Student: The target is an acyl carrier protein from Phycisphaerales.

Target sequence: MLLWGLLQGPIWLESRLARRAAGQSRLGRQCIGESRVTEQDIEAKIIDIVAEQLGADKDKISRETSFVDDLNADSLDTVELVMEFEDAFETSIPDDQAENIKTVGQAIEFIKGAQGTD

Starting minibinder: PPSLETRKFLFQFRFFKKVRSQARAIAAKYDDDDAKLEEEGEELTEKSLKKVMKDFRKEFGKYFSEKQLDELRPVIKMKLPRLVNRVMAQ

Folding the sequences together gives this model.
Amino acid sequence: MLLWGLLQGPIWLESRLARRAAGQSRLGRQCIGESRVTEQDIEAKIIDIVAEQLGADKDKISRETSFVDDLNADSLDTVELVMEFEDAFETSIPDDQAENIKTVGQAIEFIKGAQGTD
Amino acid sequence: PPSLETRKFLFQFRFFKKVRSQARAIAAKYDDDDAKLEEEGEELTEKSLKKVMKDFRKEFGKYFSEKQLDELRPVIKMKLPRLVNRVMAQ
Repeated sequence: MLLWGLLQGPIWLESRLARRAAGQSRLGRQCIGESRVTEQDIEAKIIDIVAEQLGADKDKISRETSFVDDLNADSLDTVELVMEFEDAFETSIPDDQAENIKTVGQAIEFIKGAQGTD
Repeated sequence: PPSLETRKFLFQFRFFKKVRSQARAIAAKYDDDDAKLEEEGEELTEKSLKKVMKDFRKEFGKYFSEKQLDELRPVIKMKLPRLVNRVMAQ
């Protein structure tokens, strides 16, 4: 909560300056998007995103964990999670599919399909 | 005939996508100029806010009243600079 409106006004400016000083270099990212990602990588990344966004313990998160029922996410929290998944995996989630993502396992399955792993 | 919960989800999802799109447009315009972004960012935020509100009224005006849509204005104004910061940190 305090992270969103806290008094450290130009915090993004300081972080940006450090990145911009080295920003054009390949240092900026190890891009996972070009390599095949494993299901374990997808699961771990989704769990990290969920834990960070909802303030949940990673030990309490499993594929069967429901965002709403188990982690007390409201609909806004769920929307933000789906948008974070889009950014993390460099994919686009259609509106009707985004509505169907209600558990960690459903998110994993969608990303697996979107990444083309058969 | 979507359910109320489906319409609420779609509204919120499309709302944040539009705000994110505007944040990315702002970040792209001032990619290498932090001082200019800081100086002009509030004016650009107001222009982007007007665009988002116009598009929202056009898309969701039959589901929500003008008063309900106008209540989103301060939310967008608060979130837009934060989303720009998140985009630029990536």

Tutor: Every structure and outcome here comes from computational prediction, not from an assay.

Student: Does a candidate changing the binder's aspartate 34 to alanine and asparagine 85 to isoleucine outperform the starting design?

Tutor: No, it is predicted to underperform. Polar side chains in helices 2 and 3 become hydrophobic, but neither design is placed reliably on the target, so contacts cannot explain the decline. The starting design remains our baseline.

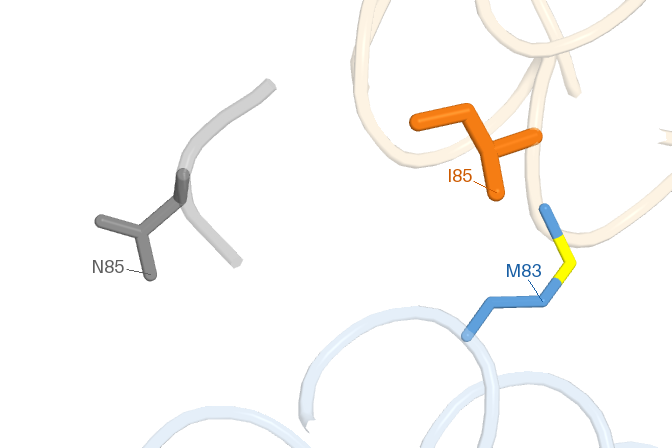
Asparagine 85 to isoleucine near target Met83, with the old binder laid onto the new pose; the old side chain is gray, the new one orange and target residues blue. The close-ups each come from a single predicted structure, whose polar contacts are dashed; a bond that most other predictions lack is treated as absent in the text.

Student: Does changing arginine 20 to leucine and methionine 88 to leucine disrupt association with the target?

Tutor: Yes, predicted association is weaker, and both are discarded. Helix 1 loses a positive charge, and helix 3 trades a flexible side chain for a branched one. There is still no trustworthy pose to show why that hurts.

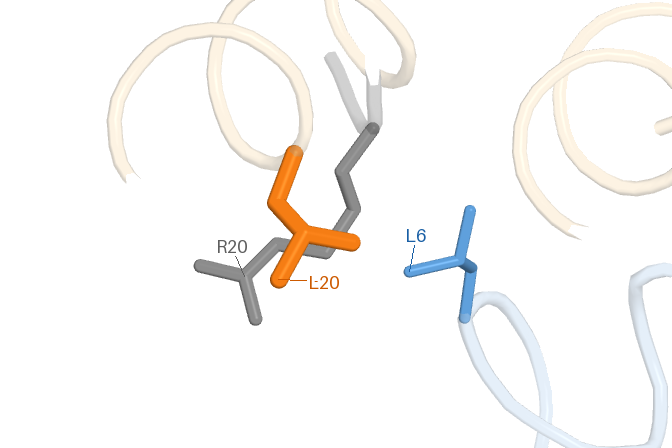
Arginine 20 to leucine near target Leu6, with the old binder superimposed on the new pose.

Student: What would you expect from glutamate 39 to lysine?

Tutor: Expect much stronger binding, probably. This candidate becomes the baseline, and it adopts a credible pose. Yet Lys39, in helix 2, makes no lasting contact with the target. Reversing the charge might suit the target's many acidic residues or influence the binder's own fold, but both explanations are inferences.

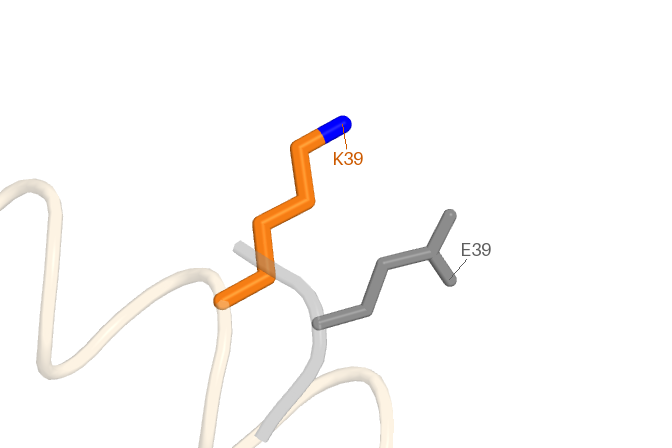
Glutamate 39 to lysine, with the old binder laid onto the new pose and no target residue close enough to draw.

Student: Would a candidate with phenylalanine 16 to glutamate and isoleucine 76 to valine outcompete that baseline?

Tutor: No, it is predicted to lose by a wide margin. In the baseline, Phe16 of helix 1 rests against target Leu76, Val79 and Met83, while the binder's Ile76, in helix 3, only grazes target Leu76. The candidate has no dependable pose. Putting a charge against that hydrophobic patch is the likelier cause, although the substitutions are not tested separately.

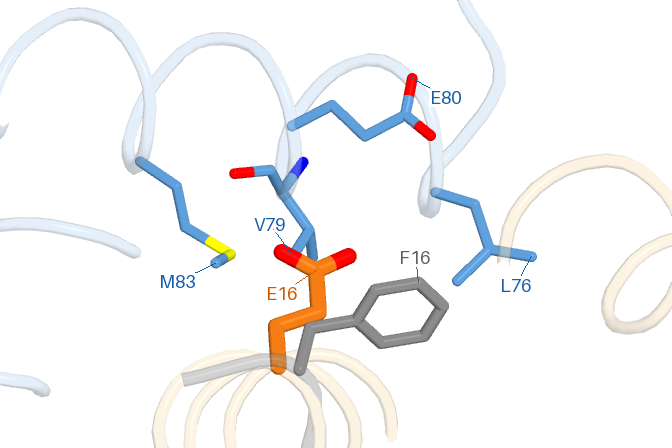
Phenylalanine 16 to glutamate, overlaid on the earlier pose beside target Leu76, Val79, Glu80 and Met83.

Student: Comment on whether leucine 37 to asparagine, with alanine 89 to glutamine, favours or disfavours binding.

Tutor: The pair strongly disfavours predicted binding, so the baseline stands. Leu37 in helix 2 lies against target Trp12, and Ala89 in helix 3 has a backbone hydrogen bond with target Arg19. With both replaced by polar residues, the binder's placement becomes uncertain. Asparagine could weaken both the packing and the helix.

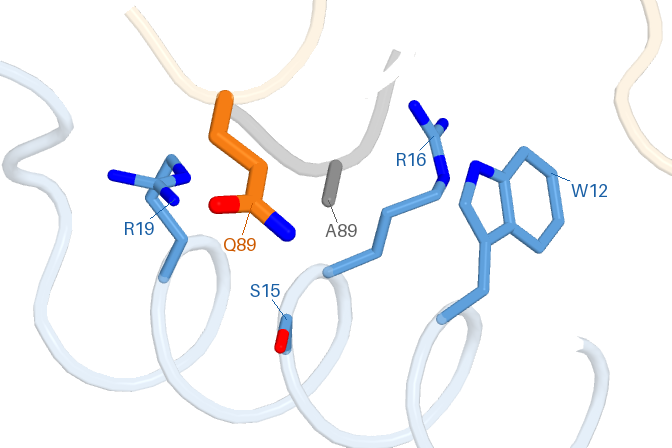
Alanine 89 to glutamine, overlaid on the earlier pose near target Trp12, Ser15, Arg16 and Arg19.

Student: Does leucine 37 to asparagine impair binding when paired with alanine 89 to threonine?

Tutor: Yes, modelled binding is severely impaired, and this pair is dropped too. Again no reliable pose remains to support the contacts with target Trp12 and Arg19. The shared Asn37 is a suspect, but both candidates also lose Ala89, so either position could be responsible.

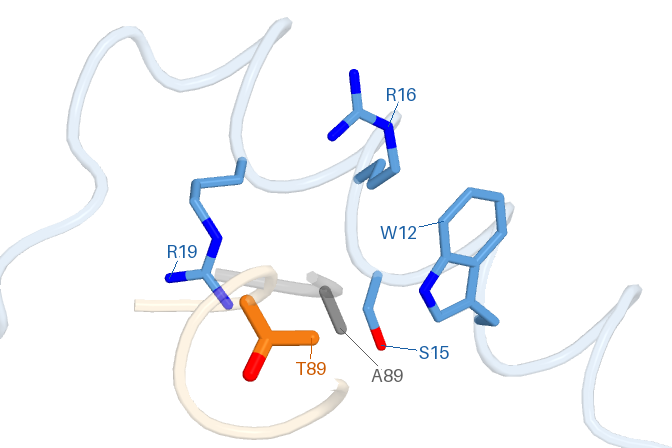
Alanine 89 to threonine, overlaid on the earlier pose near target Trp12, Ser15, Arg16 and Arg19.

Student: Is it fair to say that a candidate with leucine 10 to lysine and glutamine 12 to phenylalanine outperforms the baseline?

Tutor: Yes, it is predicted to, and both helix 1 substitutions carry forward. Leu10 sits against target Asp95; Lys10 keeps that contact and adds packing and a salt bridge with Asp96. Phe12 gives up glutamine's hydrogen bond to target Ser75 but still meets Leu76. Nearby, binder Phe13 gains contact with target Ile93, while binder Arg14 stops packing against Asp95. Each substitution plausibly matches its surroundings better, a cation beside acids and a ring beside leucine, but neither can take sole credit.

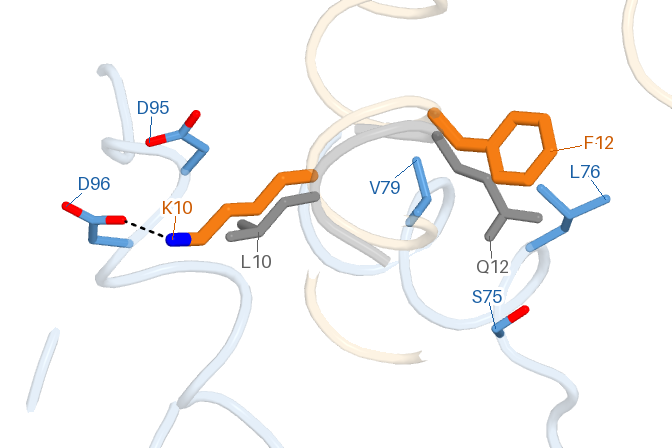
Glutamine 12 to phenylalanine and leucine 10 to lysine, with target Ser75, Leu76, Val79, Asp95 and Asp96.

Student: Does arginine 20 to tryptophan disrupt the association?

Tutor: Yes, predicted association is far weaker, so arginine stays. From helix 1, Arg20 forms salt bridges with target Glu86 and Asp87, lies against Met83 and hydrogen bonds to its backbone. Tryptophan touches Met83 and Asp87 but makes none of those polar links. Binder Arg24 also loses its bridge to Asp87, and binder Phe13 and Lys79 lose some packing, although binder Gln90 gains a hydrogen bond to Asp87. Bulk seems a poor replacement for charge here.

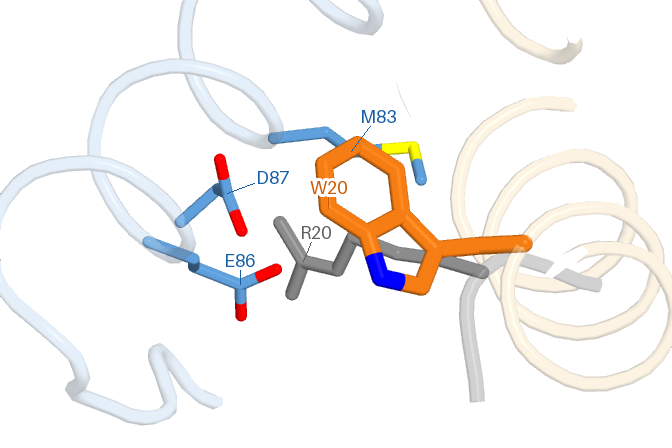
Arginine 20 to tryptophan beside target Met83, Glu86 and Asp87.

Student: What would you expect from lysine 79 to arginine together with proline 81 to lysine?

Tutor: Expect stronger binding, probably; this is the new baseline. Both positions are in helix 3. Arg79 retains lysine's packing against target Leu76 and Glu80 and its salt bridges with Asp77 and Glu80, then adds a bridge to Asp74. Its broad charged tip may span this acidic cluster better. Position 81 has no consistent target contact before or after, though removing proline could steady the helix. Either change may contribute.

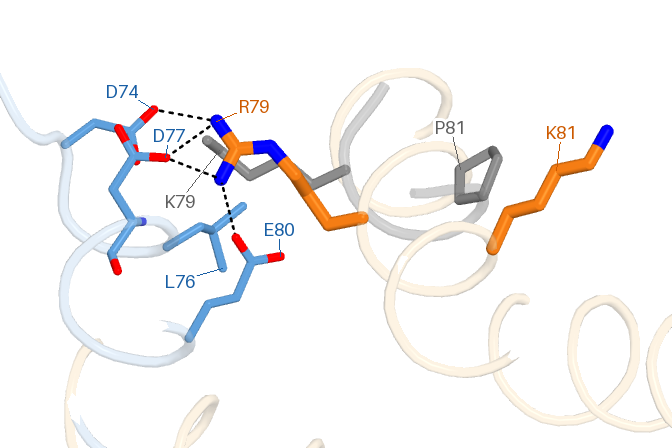
Lysine 79 to arginine and proline 81 to lysine, with target Asp74, Leu76, Asp77 and Glu80.

Student: Would a candidate with phenylalanine 9 to lysine and arginine 24 to tyrosine outcompete it?

Tutor: No, it is expected to lose, and neither helix 1 substitution is kept. Phe9 nestles among target Thr78, Val79, Ala98 and Glu99, whereas Lys9 meets only Ser75. Tyr24 turns a salt bridge with target Asp87 into a hydrogen bond. Other contacts shift too: binder Lys10 gains a bridge to target Glu99, but binder Phe16 leaves target Val79. Lost aromatic packing and lost charge pairing could both matter.

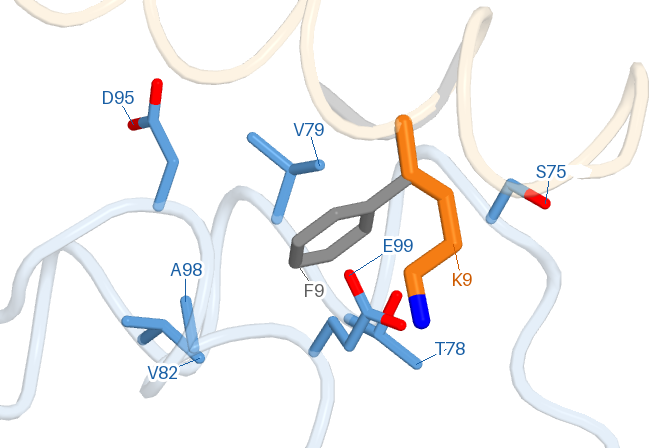
Phenylalanine 9 to lysine, with target residues including Ser75, Thr78, Val79, Ala98 and Glu99.

Student: Does leucine 37 to glutamine, with valine 87 to isoleucine, favour or disfavour binding?

Tutor: It does neither in the prediction, so the baseline holds. Gln37 gives up leucine's contacts with target Trp12 and Arg16, and the binder's loop residue Asp31 loses its links to target Arg16 and Arg20. Binder position 87, in helix 3, has no regular partner either way. Leu37's packing therefore looks dispensable here, so its loss alone may not explain the earlier asparagine candidates.

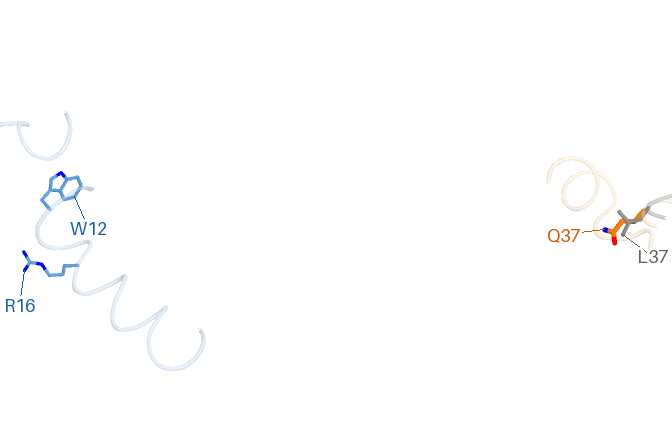
Leucine 37 to glutamine near target Trp12 and Arg16.

Student: Does alanine 27 to lysine impair binding?

Tutor: No, predicted binding is left intact, with no gain to carry forward. Ala27 in helix 1 has a backbone hydrogen bond with target Arg26, while Lys27 finds no stable partner. Binder Asp31 again releases target Arg16 and Arg20, suggesting that these links contribute little.

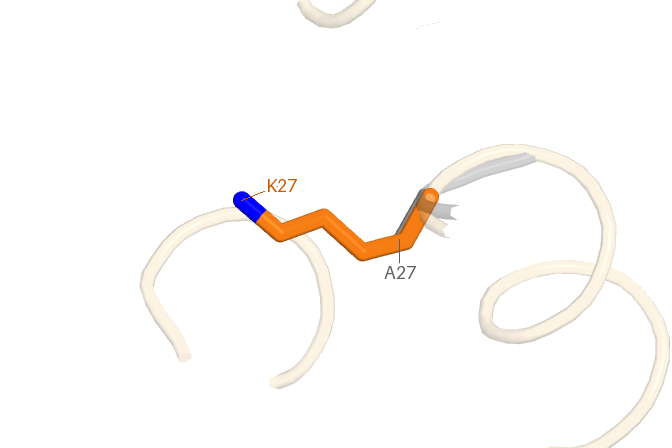
Alanine 27 to lysine, with the old binder laid onto the new pose and no target residue near enough to show.

Student: Does a candidate with valine 75 to isoleucine and arginine 82 to lysine outperform the baseline?

Tutor: No, computed performance is on par, and the baseline stays. Both helix 3 substitutions are conservative. Ile75 only brushes target Leu76, as valine does, and Lys82 preserves the salt bridge with target Glu80. Elsewhere, binder Lys10 gains contact with target Glu99, and binder Glu38 leaves target Pro10. Either cation seems adequate at position 82.

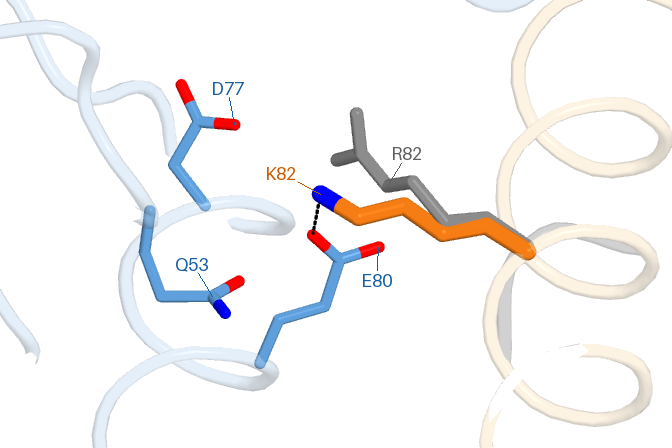
Arginine 82 to lysine near target Gln53, Asp77 and Glu80.

Student: Does glutamate 38 to aspartate disrupt the association?

Tutor: No, modelled association is about the same, and glutamate is retained. Glu38 in helix 2 leans on target Pro10 and Trp12; the shorter aspartate makes no persistent contact. Binder Asp31 and Leu37 also lose contacts with target Arg16, and binder Asn85 loses its hydrogen bond to Trp12. This region again appears forgiving.

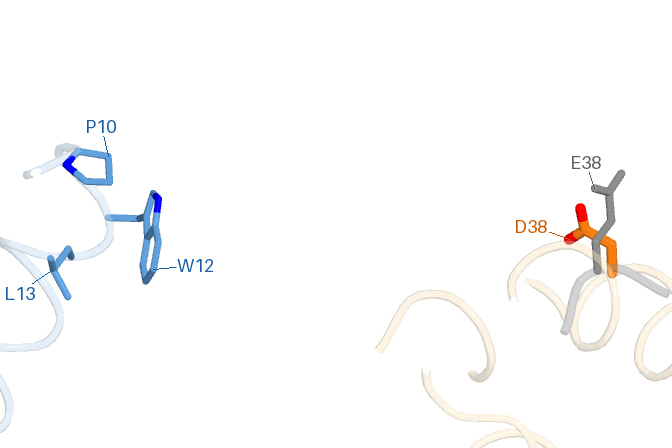
Glutamate 38 to aspartate near target Pro10, Trp12 and Leu13.

Student: What would you expect from arginine 24 to lysine plus aspartate 32 to glutamate?

Tutor: Expect roughly unchanged binding, so neither is adopted. Lys24 in helix 1 maintains the salt bridge with target Asp87, which may explain the tolerance. In the loop, Glu32 loses aspartate's glancing contact with target Arg20. Binder Glu38 and Asn85 also shed interactions with target Pro10 and Trp12, respectively, at no evident cost.

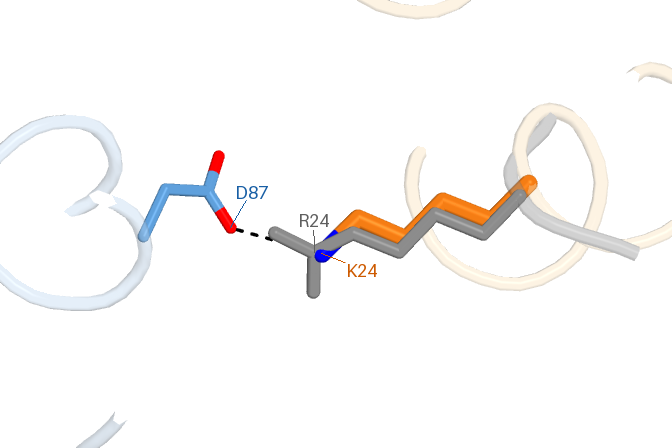
Arginine 24 to lysine beside target Asp87.

Student: Would a candidate with leucine 83 to alanine and valine 87 to alanine outcompete the baseline?

Tutor: Plausibly not; they are predicted to be evenly matched, and the baseline remains. In helix 3, Ala83 loses leucine's packing against target Met83, while position 87 still has no steady partner. Binder Arg86 gains a hydrogen bond to target Gln53, and some contacts with target Leu13 and Arg16 disappear. Perhaps helix 1 already covers Met83 sufficiently.

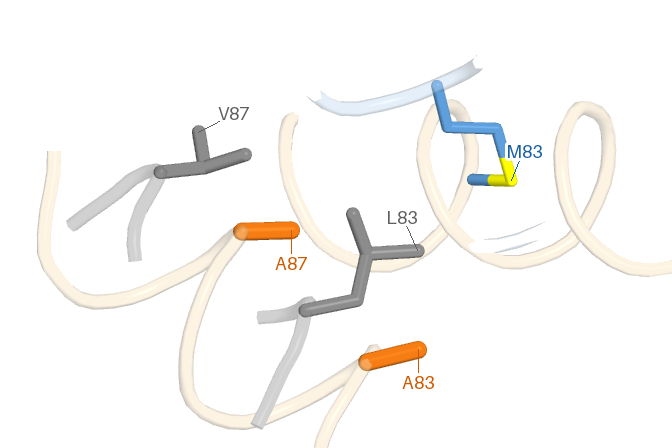
Leucine 83 to alanine and valine 87 to alanine, with target Met83.

Student: Comment on whether phenylalanine 13 to proline, with arginine 79 to aspartate, favours or disfavours binding.

Tutor: The pair heavily disfavours predicted binding and is discarded. Phe13 contacts target Val79, Val82, Met83, Asp95 and Ala98, while binder Arg79 bridges target Asp74, Asp77 and Glu80. After substitution, the binder cannot be placed with confidence. Proline removes the aromatic ring and may distort helix 1, and aspartate in helix 3 probably repels the acidic cluster. Their effects cannot be separated.

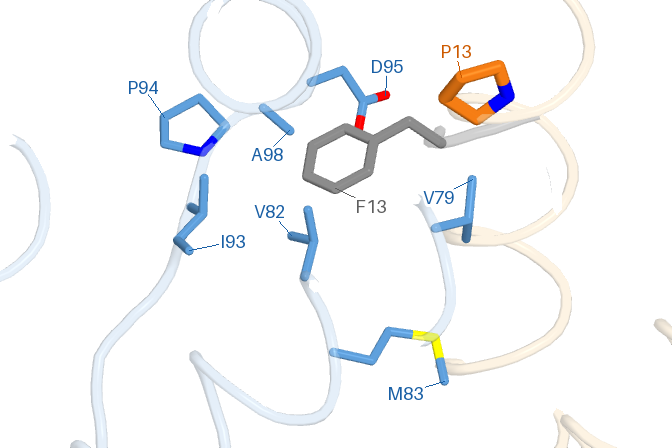
Phenylalanine 13 to proline, with target residues including Val79, Val82, Met83, Asp95 and Ala98.

Student: Which design is best overall?

Tutor: The one combining glutamate 39 to lysine, leucine 10 to lysine, glutamine 12 to phenylalanine, lysine 79 to arginine and proline 81 to lysine. It has a confidently modelled interface and is predicted to bind far better than the start.

Final sequence: PPSLETRKFKFFFRFFKKVRSQARAIAAKYDDDDAKLEKEGEELTEKSLKKVMKDFRKEFGKYFSEKQLDELRPVIKMRLKRLVNRVMAQ

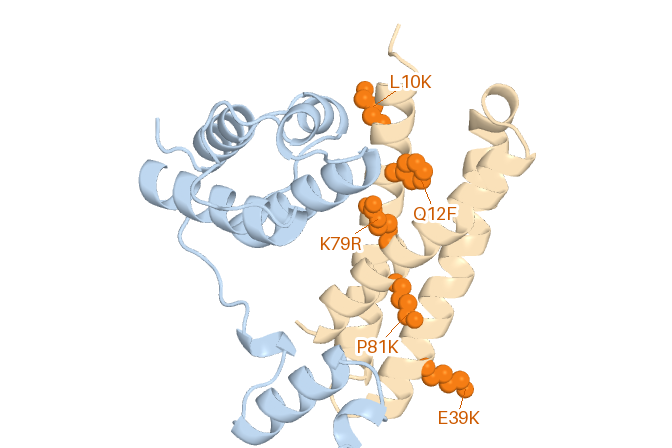
The whole final complex, with the target pale blue, the binder pale orange and side chains that differ from the start as orange spheres.

Student: So what does this target want from a binder?

Tutor: The predictions favour a hydrophobic centre bordered by positive charge. On binder helix 1, Phe9, Phe12, Phe13 and Phe16 cover the patch formed by target Leu76, Val79, Val82, Met83 and Ala98. Around it, binder Lys10 and Arg14 face the target's Asp95 region; binder Lys17, Arg20 and Arg24 engage target Glu86 and Asp87; and binder Arg79, Arg82 and Arg86 meet target Asp74, Asp77, Glu80 and Glu84.

They favour keeping arginine at binder positions 20 and 79, while lysine appears sufficient at 24 and 82. Lys39 brings a large predicted gain without a steady contact, so residues outside the interface deserve attention too. Binder Leu83 and several contacts around target Trp12 and Arg16 look dispensable, although combining Asn37 with a replacement for Ala89 fares very poorly.

Much of this evidence comes from paired substitutions, but it argues against charges or proline in the aromatic centre, removing the cation at binder position 20, and pointing acidic side chains at the target's acidic rim.